# Mutating a minibinder against a rhodanese-like domain

The starting design is a 72-residue helical minibinder that rests its second and third helices against a rhodanese-like domain-containing protein from Flavobacteriaceae. All structures and binding effects here are computed, not measured.

Target: MSFLSSLFGINTKKNKAITSLNANQFKTAIATKNVQLLDVRTVSEFKSGHIKGAKNIDSFSSAFNSEIEKLDKQKAVYVYCKSGVRSKQSAKKLAAVGFTEIYNLKHGLLSYK

Starting design: SMTEKEKLKLIDKQIKESAKKVLKIAKKKGMSKEEAWDLAHEVFEAIIEAIILSPESEKIIVKHMEKFEKEI

This is the structural model for those sequences.
């Protein structure tokens, strides 16, 4: 249920391809081998520390769309950023180009402890 | 049209105002700290999505979430 839409009049759209996971769910899911794990933060943020095994594709880069086309659309993809906002938008772009199983880290690295 | 600098100031103002409303709602409804934190984060995310998403606007969320955590 979209609590935001009822409380603040914010319209949220549901996307069947996208599931938001909390930190514990995300940790458990990416512990499985052969996951596509994307850090959509800047290169500078990535270099200062990131989740082990993540590939960096900056969501603000002009190359973002071409880089995500190199991924395997038949495999699940796990996306995160600092606060969850960039990765939620990146997940929508992934869905638009044909990914059907996309997992976003809810609230980003802020919640990931 | 608004500059990015002006949009960031607007975000900061709207997040400040929304944080006060979330605190009042959380107390009135007896929300747990985790529930209140999650609600604040969702509201702040929505504000940034509506105005401008950038590394700078996300820094504003981080600042306000740290402040909000101390207040709940």

On binder helix 2, W37 and H41 meet target H107, while E45 and E49 pair with target K88. The following loop covers target F60 and V85, and helix 3 reaches target S83, R86 and L110. Each step mutates the working design, the best so far.

## E58→N

Binder E58, on helix 3, hydrogen-bonds to target S83 and forms a salt bridge with target R86. Does E58→N improve binding, or is it a liability?

It is a predicted liability. No reliable binding pose emerges, perhaps because asparagine lacks glutamate's reach and charge.

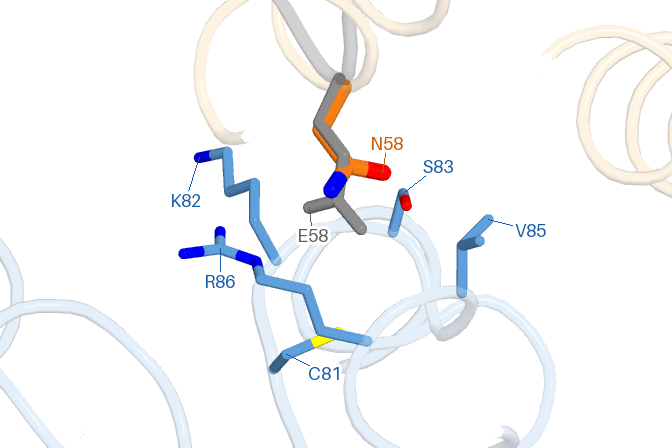
E58→N overlaid on the earlier pose, with the old side chain gray, the new one orange, and target residues, including S83 and R86, blue. Dashes in these pictures mark polar contacts in a single prediction; only those that persist from model to model count as bonds in the text.

## E45→W and E58→L

Binder E45 touches target V85, K88 and H107, while E58 holds target S83 and R86. Do tryptophan at 45 and leucine at 58 make a better binder?

No, a worse one is predicted, with no dependable placement. Both mutations remove a salt-bridging charge, so either could be responsible.

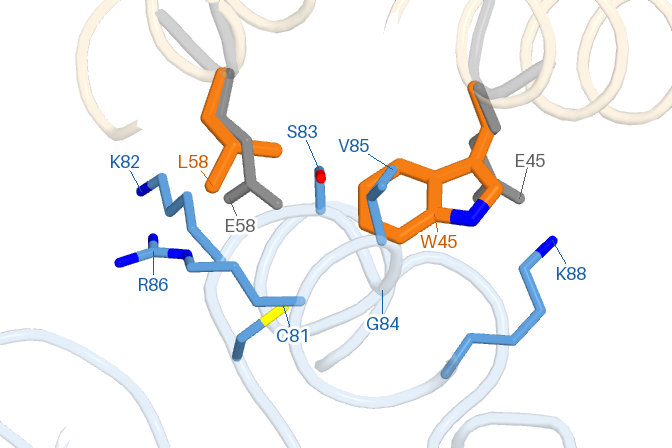
E45→W and E58→L overlaid on the earlier pose, near target S83, V85, R86 and K88.

## P55→L

Binder P55, at the start of helix 3, rests against target F60. Does P55→L improve binding to the target?

Yes, predicted binding improves, and this becomes the working design. Leucine keeps F60 and adds target T42 and R86, probably filling space that proline cannot reach. Elsewhere, binder K21 gains contact with target F8, while E58 loses some contact with R86.

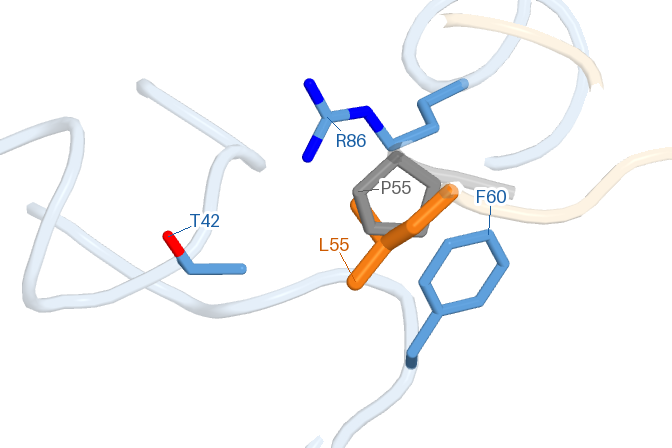
P55→L beside target T42, F60 and R86.

## K21→R and E42→P

Binder K21, on helix 1, touches target F8, and E42, on helix 2, touches target L4 and H107. What do K21→R and E42→P do to the interaction?

They loosen it greatly in the prediction, leaving the pose uncertain. Proline likely disrupts helix 2, though the two mutations are not tested apart.

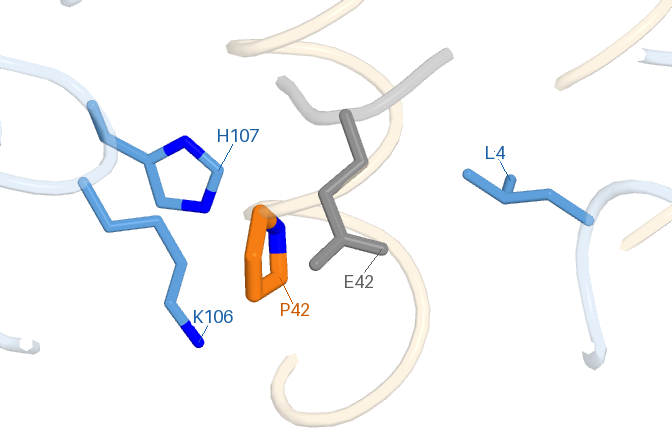
E42→P overlaid on the earlier pose, near target L4, K106 and H107.

## L55→Y

Binder L55 lies against target T42, F60 and R86. Will the target be bound less tightly after L55→Y?

Yes, less tightly, as modelled. Tyrosine touches target T42 and E45 but gives up F60 and R86, and helix 1 loses contacts with target F8. The ring may be too bulky to sit where leucine does.

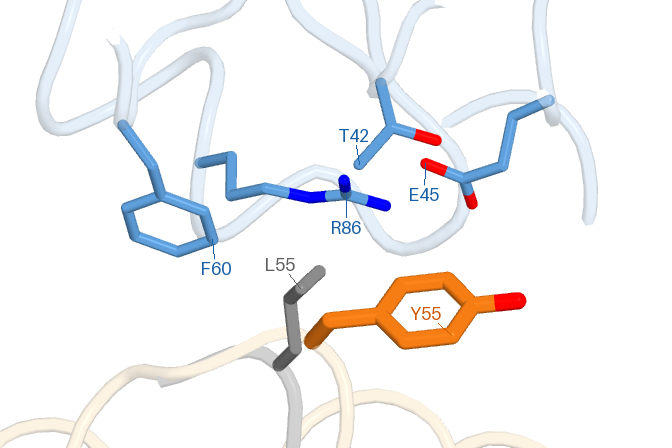
L55→Y among target T42, E45, F60 and R86.

## E58→Q

Binder E58 now hydrogen-bonds to both the backbone and side chain of target S83 and still pairs with R86. The E58→Q variant and the working design bind about equally: true or false?

False; predicted binding is far worse, with no trustworthy pose. Glutamine keeps the length but drops the charge, suggesting that charge is what the asparagine and leucine variants also miss.

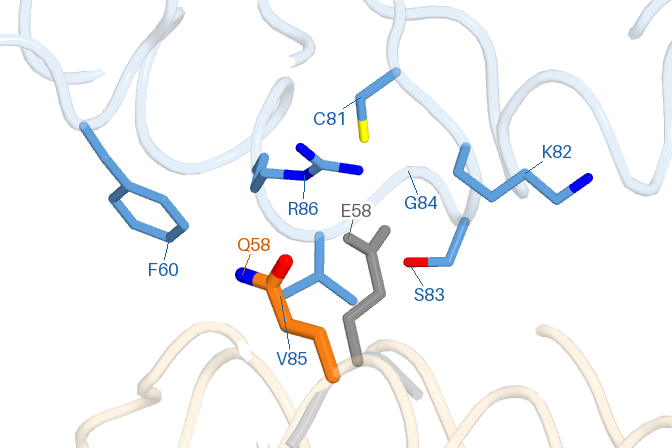
E58→Q overlaid on the earlier pose, near target S83 and R86.

## S54→T

Binder S54, in the loop before helix 3, only grazes target F60. Does S54→T help binding, or hurt it?

It hurts predicted binding badly, and the binder cannot be placed reliably. So slight a contact does not explain the loss; threonine's branching may strain the loop.

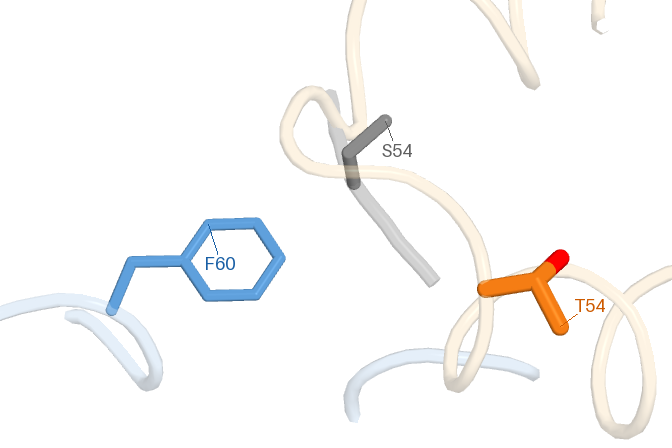
S54→T overlaid on the earlier pose, near target F60.

## L39→M

Binder L39, on helix 2, touches target F3. Does L39→M make this a better binder?

No, it is predicted to be no different, so L39 stays. Methionine keeps F3 and adds target L4, but extra contact near the target's N-terminus seems to count for little.

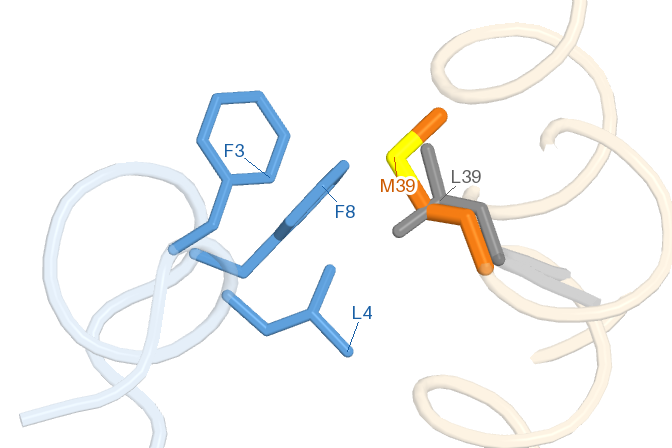
L39→M beside target F3, L4 and F8.

## I61→M

Binder I61, on helix 3, brushes target S83 and V85. Does I61→M improve binding to the target?

No, it makes predicted binding far worse in this design. No convincing pose emerges, and the contacts offer no explanation.

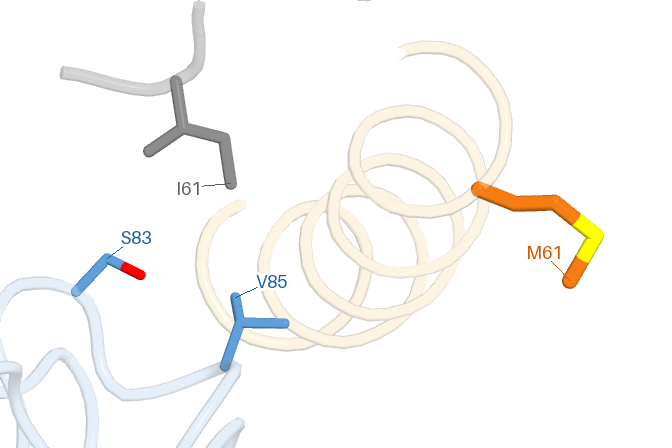
I61→M overlaid on the earlier pose, near target S83 and V85.

## W37→Y and I48→W

On binder helix 2, W37 lies against target H107, L110 and S111, and I48 against target V85. What do W37→Y and I48→W do to the interaction?

They sharply weaken the modelled interaction, leaving no clear pose. Tryptophan at 48 may crowd V85, although this step cannot assign blame.

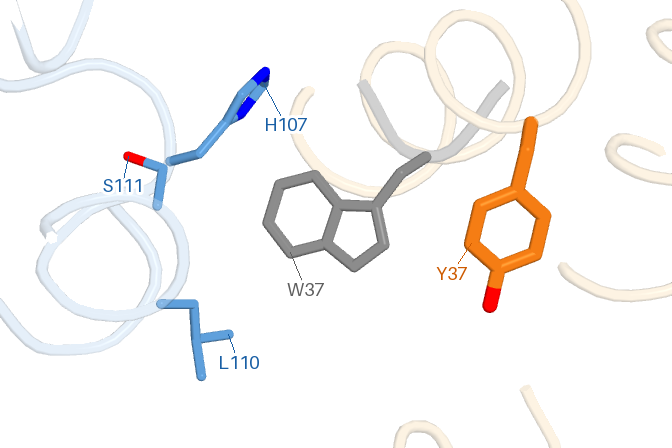
W37→Y overlaid on the earlier pose, near target H107, L110 and S111.

## E49→H

Binder E49, late in helix 2, forms a salt bridge with target K88. Will the target be held less tightly after E49→H?

Yes, weaker binding is predicted. Histidine only skims target Q89, so the salt bridge apparently goes without adequate replacement, even though binder D38 gains a hydrogen bond to target H107.

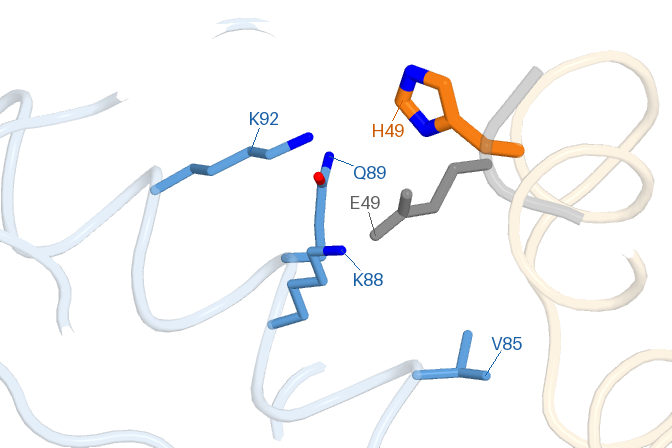
E49→H near target V85, K88, Q89 and K92.

## K21→E and D38→S

Binder K21 leans on target F8, and D38, on helix 2, scarcely reaches target H107. With K21→E and D38→S, binding stays about equal: true or false?

True, by prediction, and neither mutation is kept. S38 still grazes H107, E21 has no stable partner, and helix 1 sheds contacts with target L7 and F8, which therefore look dispensable.

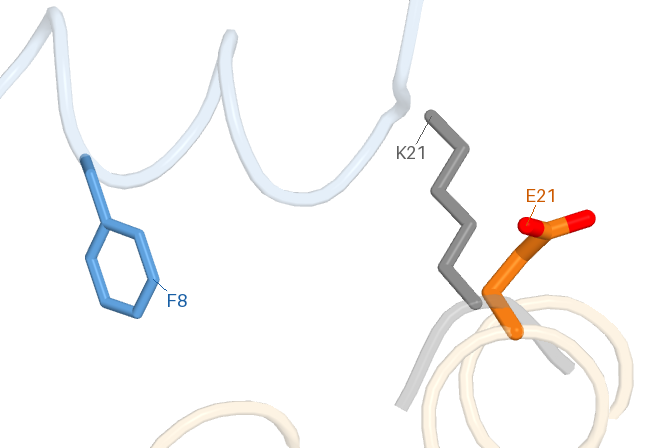
K21→E near target F8.

## L39→Y and E49→R

Binder L39 touches target F3, and E49 pairs with target K88. Do L39→Y and E49→R improve binding, or are they a liability?

Together they are a predicted liability. Y39 makes no lasting contact, and R49 trades the salt bridge for a hydrogen bond to target Q89. A positive charge near K88 may be unfavorable, but tyrosine could also contribute.

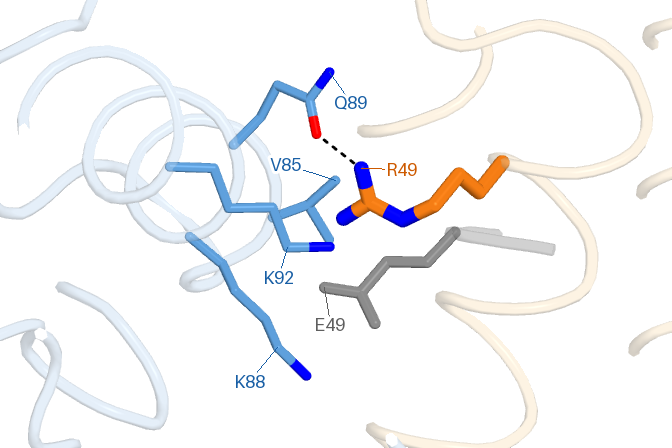
E49→R near target V85, K88, Q89 and K92.

## I25→M

Binder I25, on helix 1, sits against target L7 and F8. Does I25→M make a better binder?

No, computed binding is about the same, so I25 stays. Methionine holds neither contact, again suggesting that this patch contributes little.

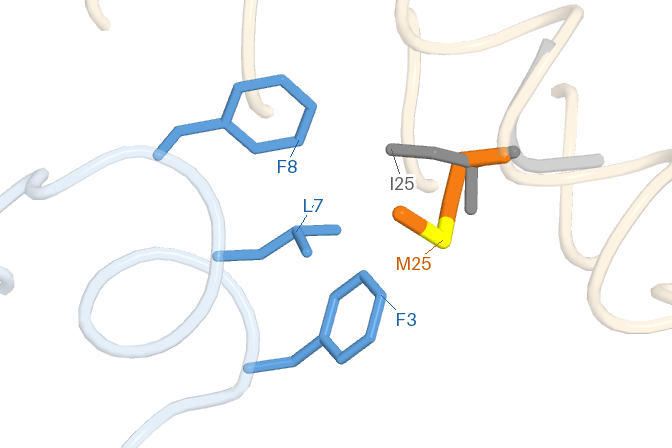
I25→M near target F3, L7 and F8.

## W37→Y and E49→L

Binder W37 covers target H107, L110 and S111, while E49 pairs with target K88. Do W37→Y and E49→L improve binding to the target?

Yes, the prediction improves, and both join the working design. Y37 keeps only H107, L49 rests on target Q89, and binder D38 gains a salt bridge to target K106 and a hydrogen bond to H107. The smaller ring may let D38 approach, and leucine's packing may offset the lost K88 pairing, but neither mutation can be credited alone.

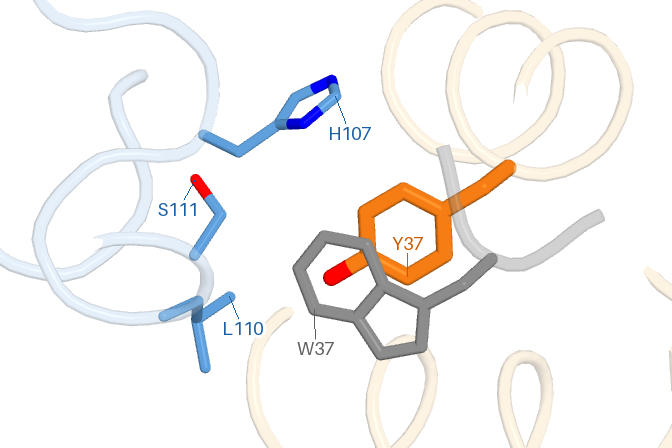
W37→Y beside target H107, L110 and S111.

## I61→M alongside Y37 and L49

Binder I61 still only brushes target S83 and V85. What does I61→M do to the interaction in this working design?

It tightens the predicted interaction and is carried forward. M61 settles against V85, as do binder I48 and L49. The same mutation fared far worse earlier, so its value appears to depend on the helix 2 changes, perhaps because L49 helps complete a hydrophobic cluster.

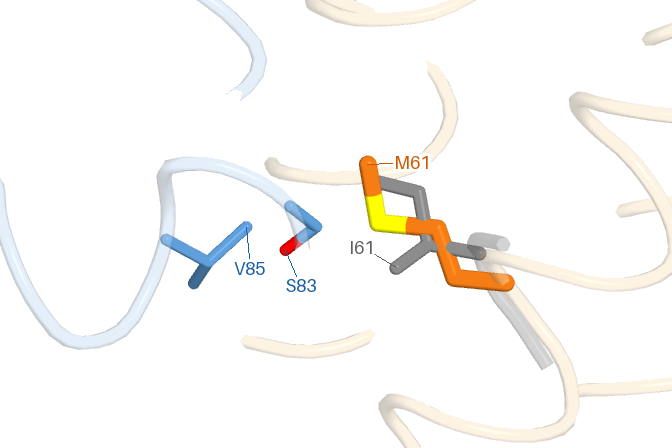
I61→M beside target S83 and V85.

## K67→E

Binder K67, on helix 3, has no persistent contact with the target. Will the target be bound less tightly after K67→E?

No, about equally tightly in the prediction, and K67 stays. Glutamate finds no partner either, so this position is probably too remote for its charge to matter.

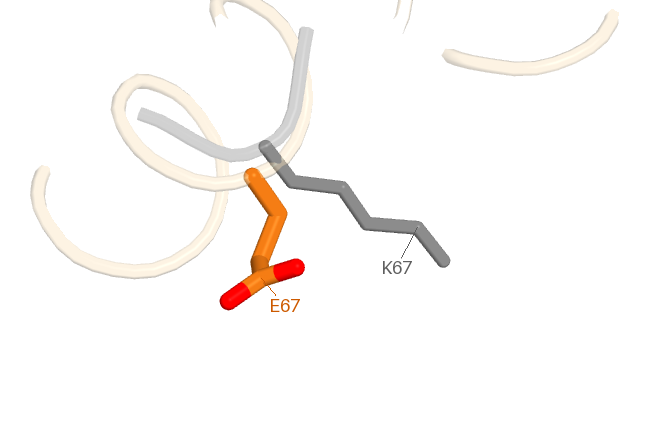
K67→E, with no target residue close enough to draw.

## What this target wants from a binder

The best design overall carries W37→Y, E49→L, P55→L and I61→M. It is predicted to bind far better than the start, with a confidently modelled interface.

Final design: SMTEKEKLKLIDKQIKESAKKVLKIAKKKGMSKEEAYDLAHEVFEAIILAIILSLESEKIMVKHMEKFEKEI

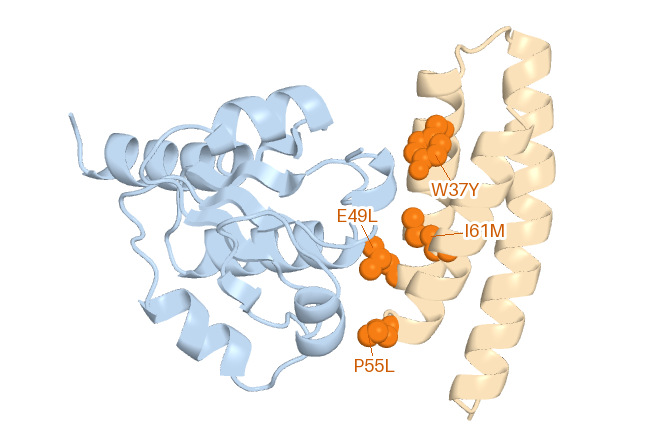
The final complex, with the target pale blue, the binder pale orange and the side chains that differ from the start as orange spheres.

The predictions favor hydrophobic side chains around target V85, supplied by binder I48, L49, L53 and M61, with methionine favored only once Y37 and L49 are present. Leucine suits binder position 55, near target T42, while binder V62 and M65 cover target L110.

Among the polar contacts, glutamate at binder position 58 has the strongest support, engaging target S83 and R86. The favored design also pairs binder E45 with target K88 and binder D38 with target K106, and sets the rings of binder Y37 and H41 against target H107.

The predictions disfavor neutral replacements for binder E58, threonine at 54, tyrosine at 55 and histidine at 49. Paired mutations cast less certain doubt on proline at 42, tryptophan at 45 or 48, and arginine at 49. Adding contacts with the target's N-terminal stretch is expected to bring little.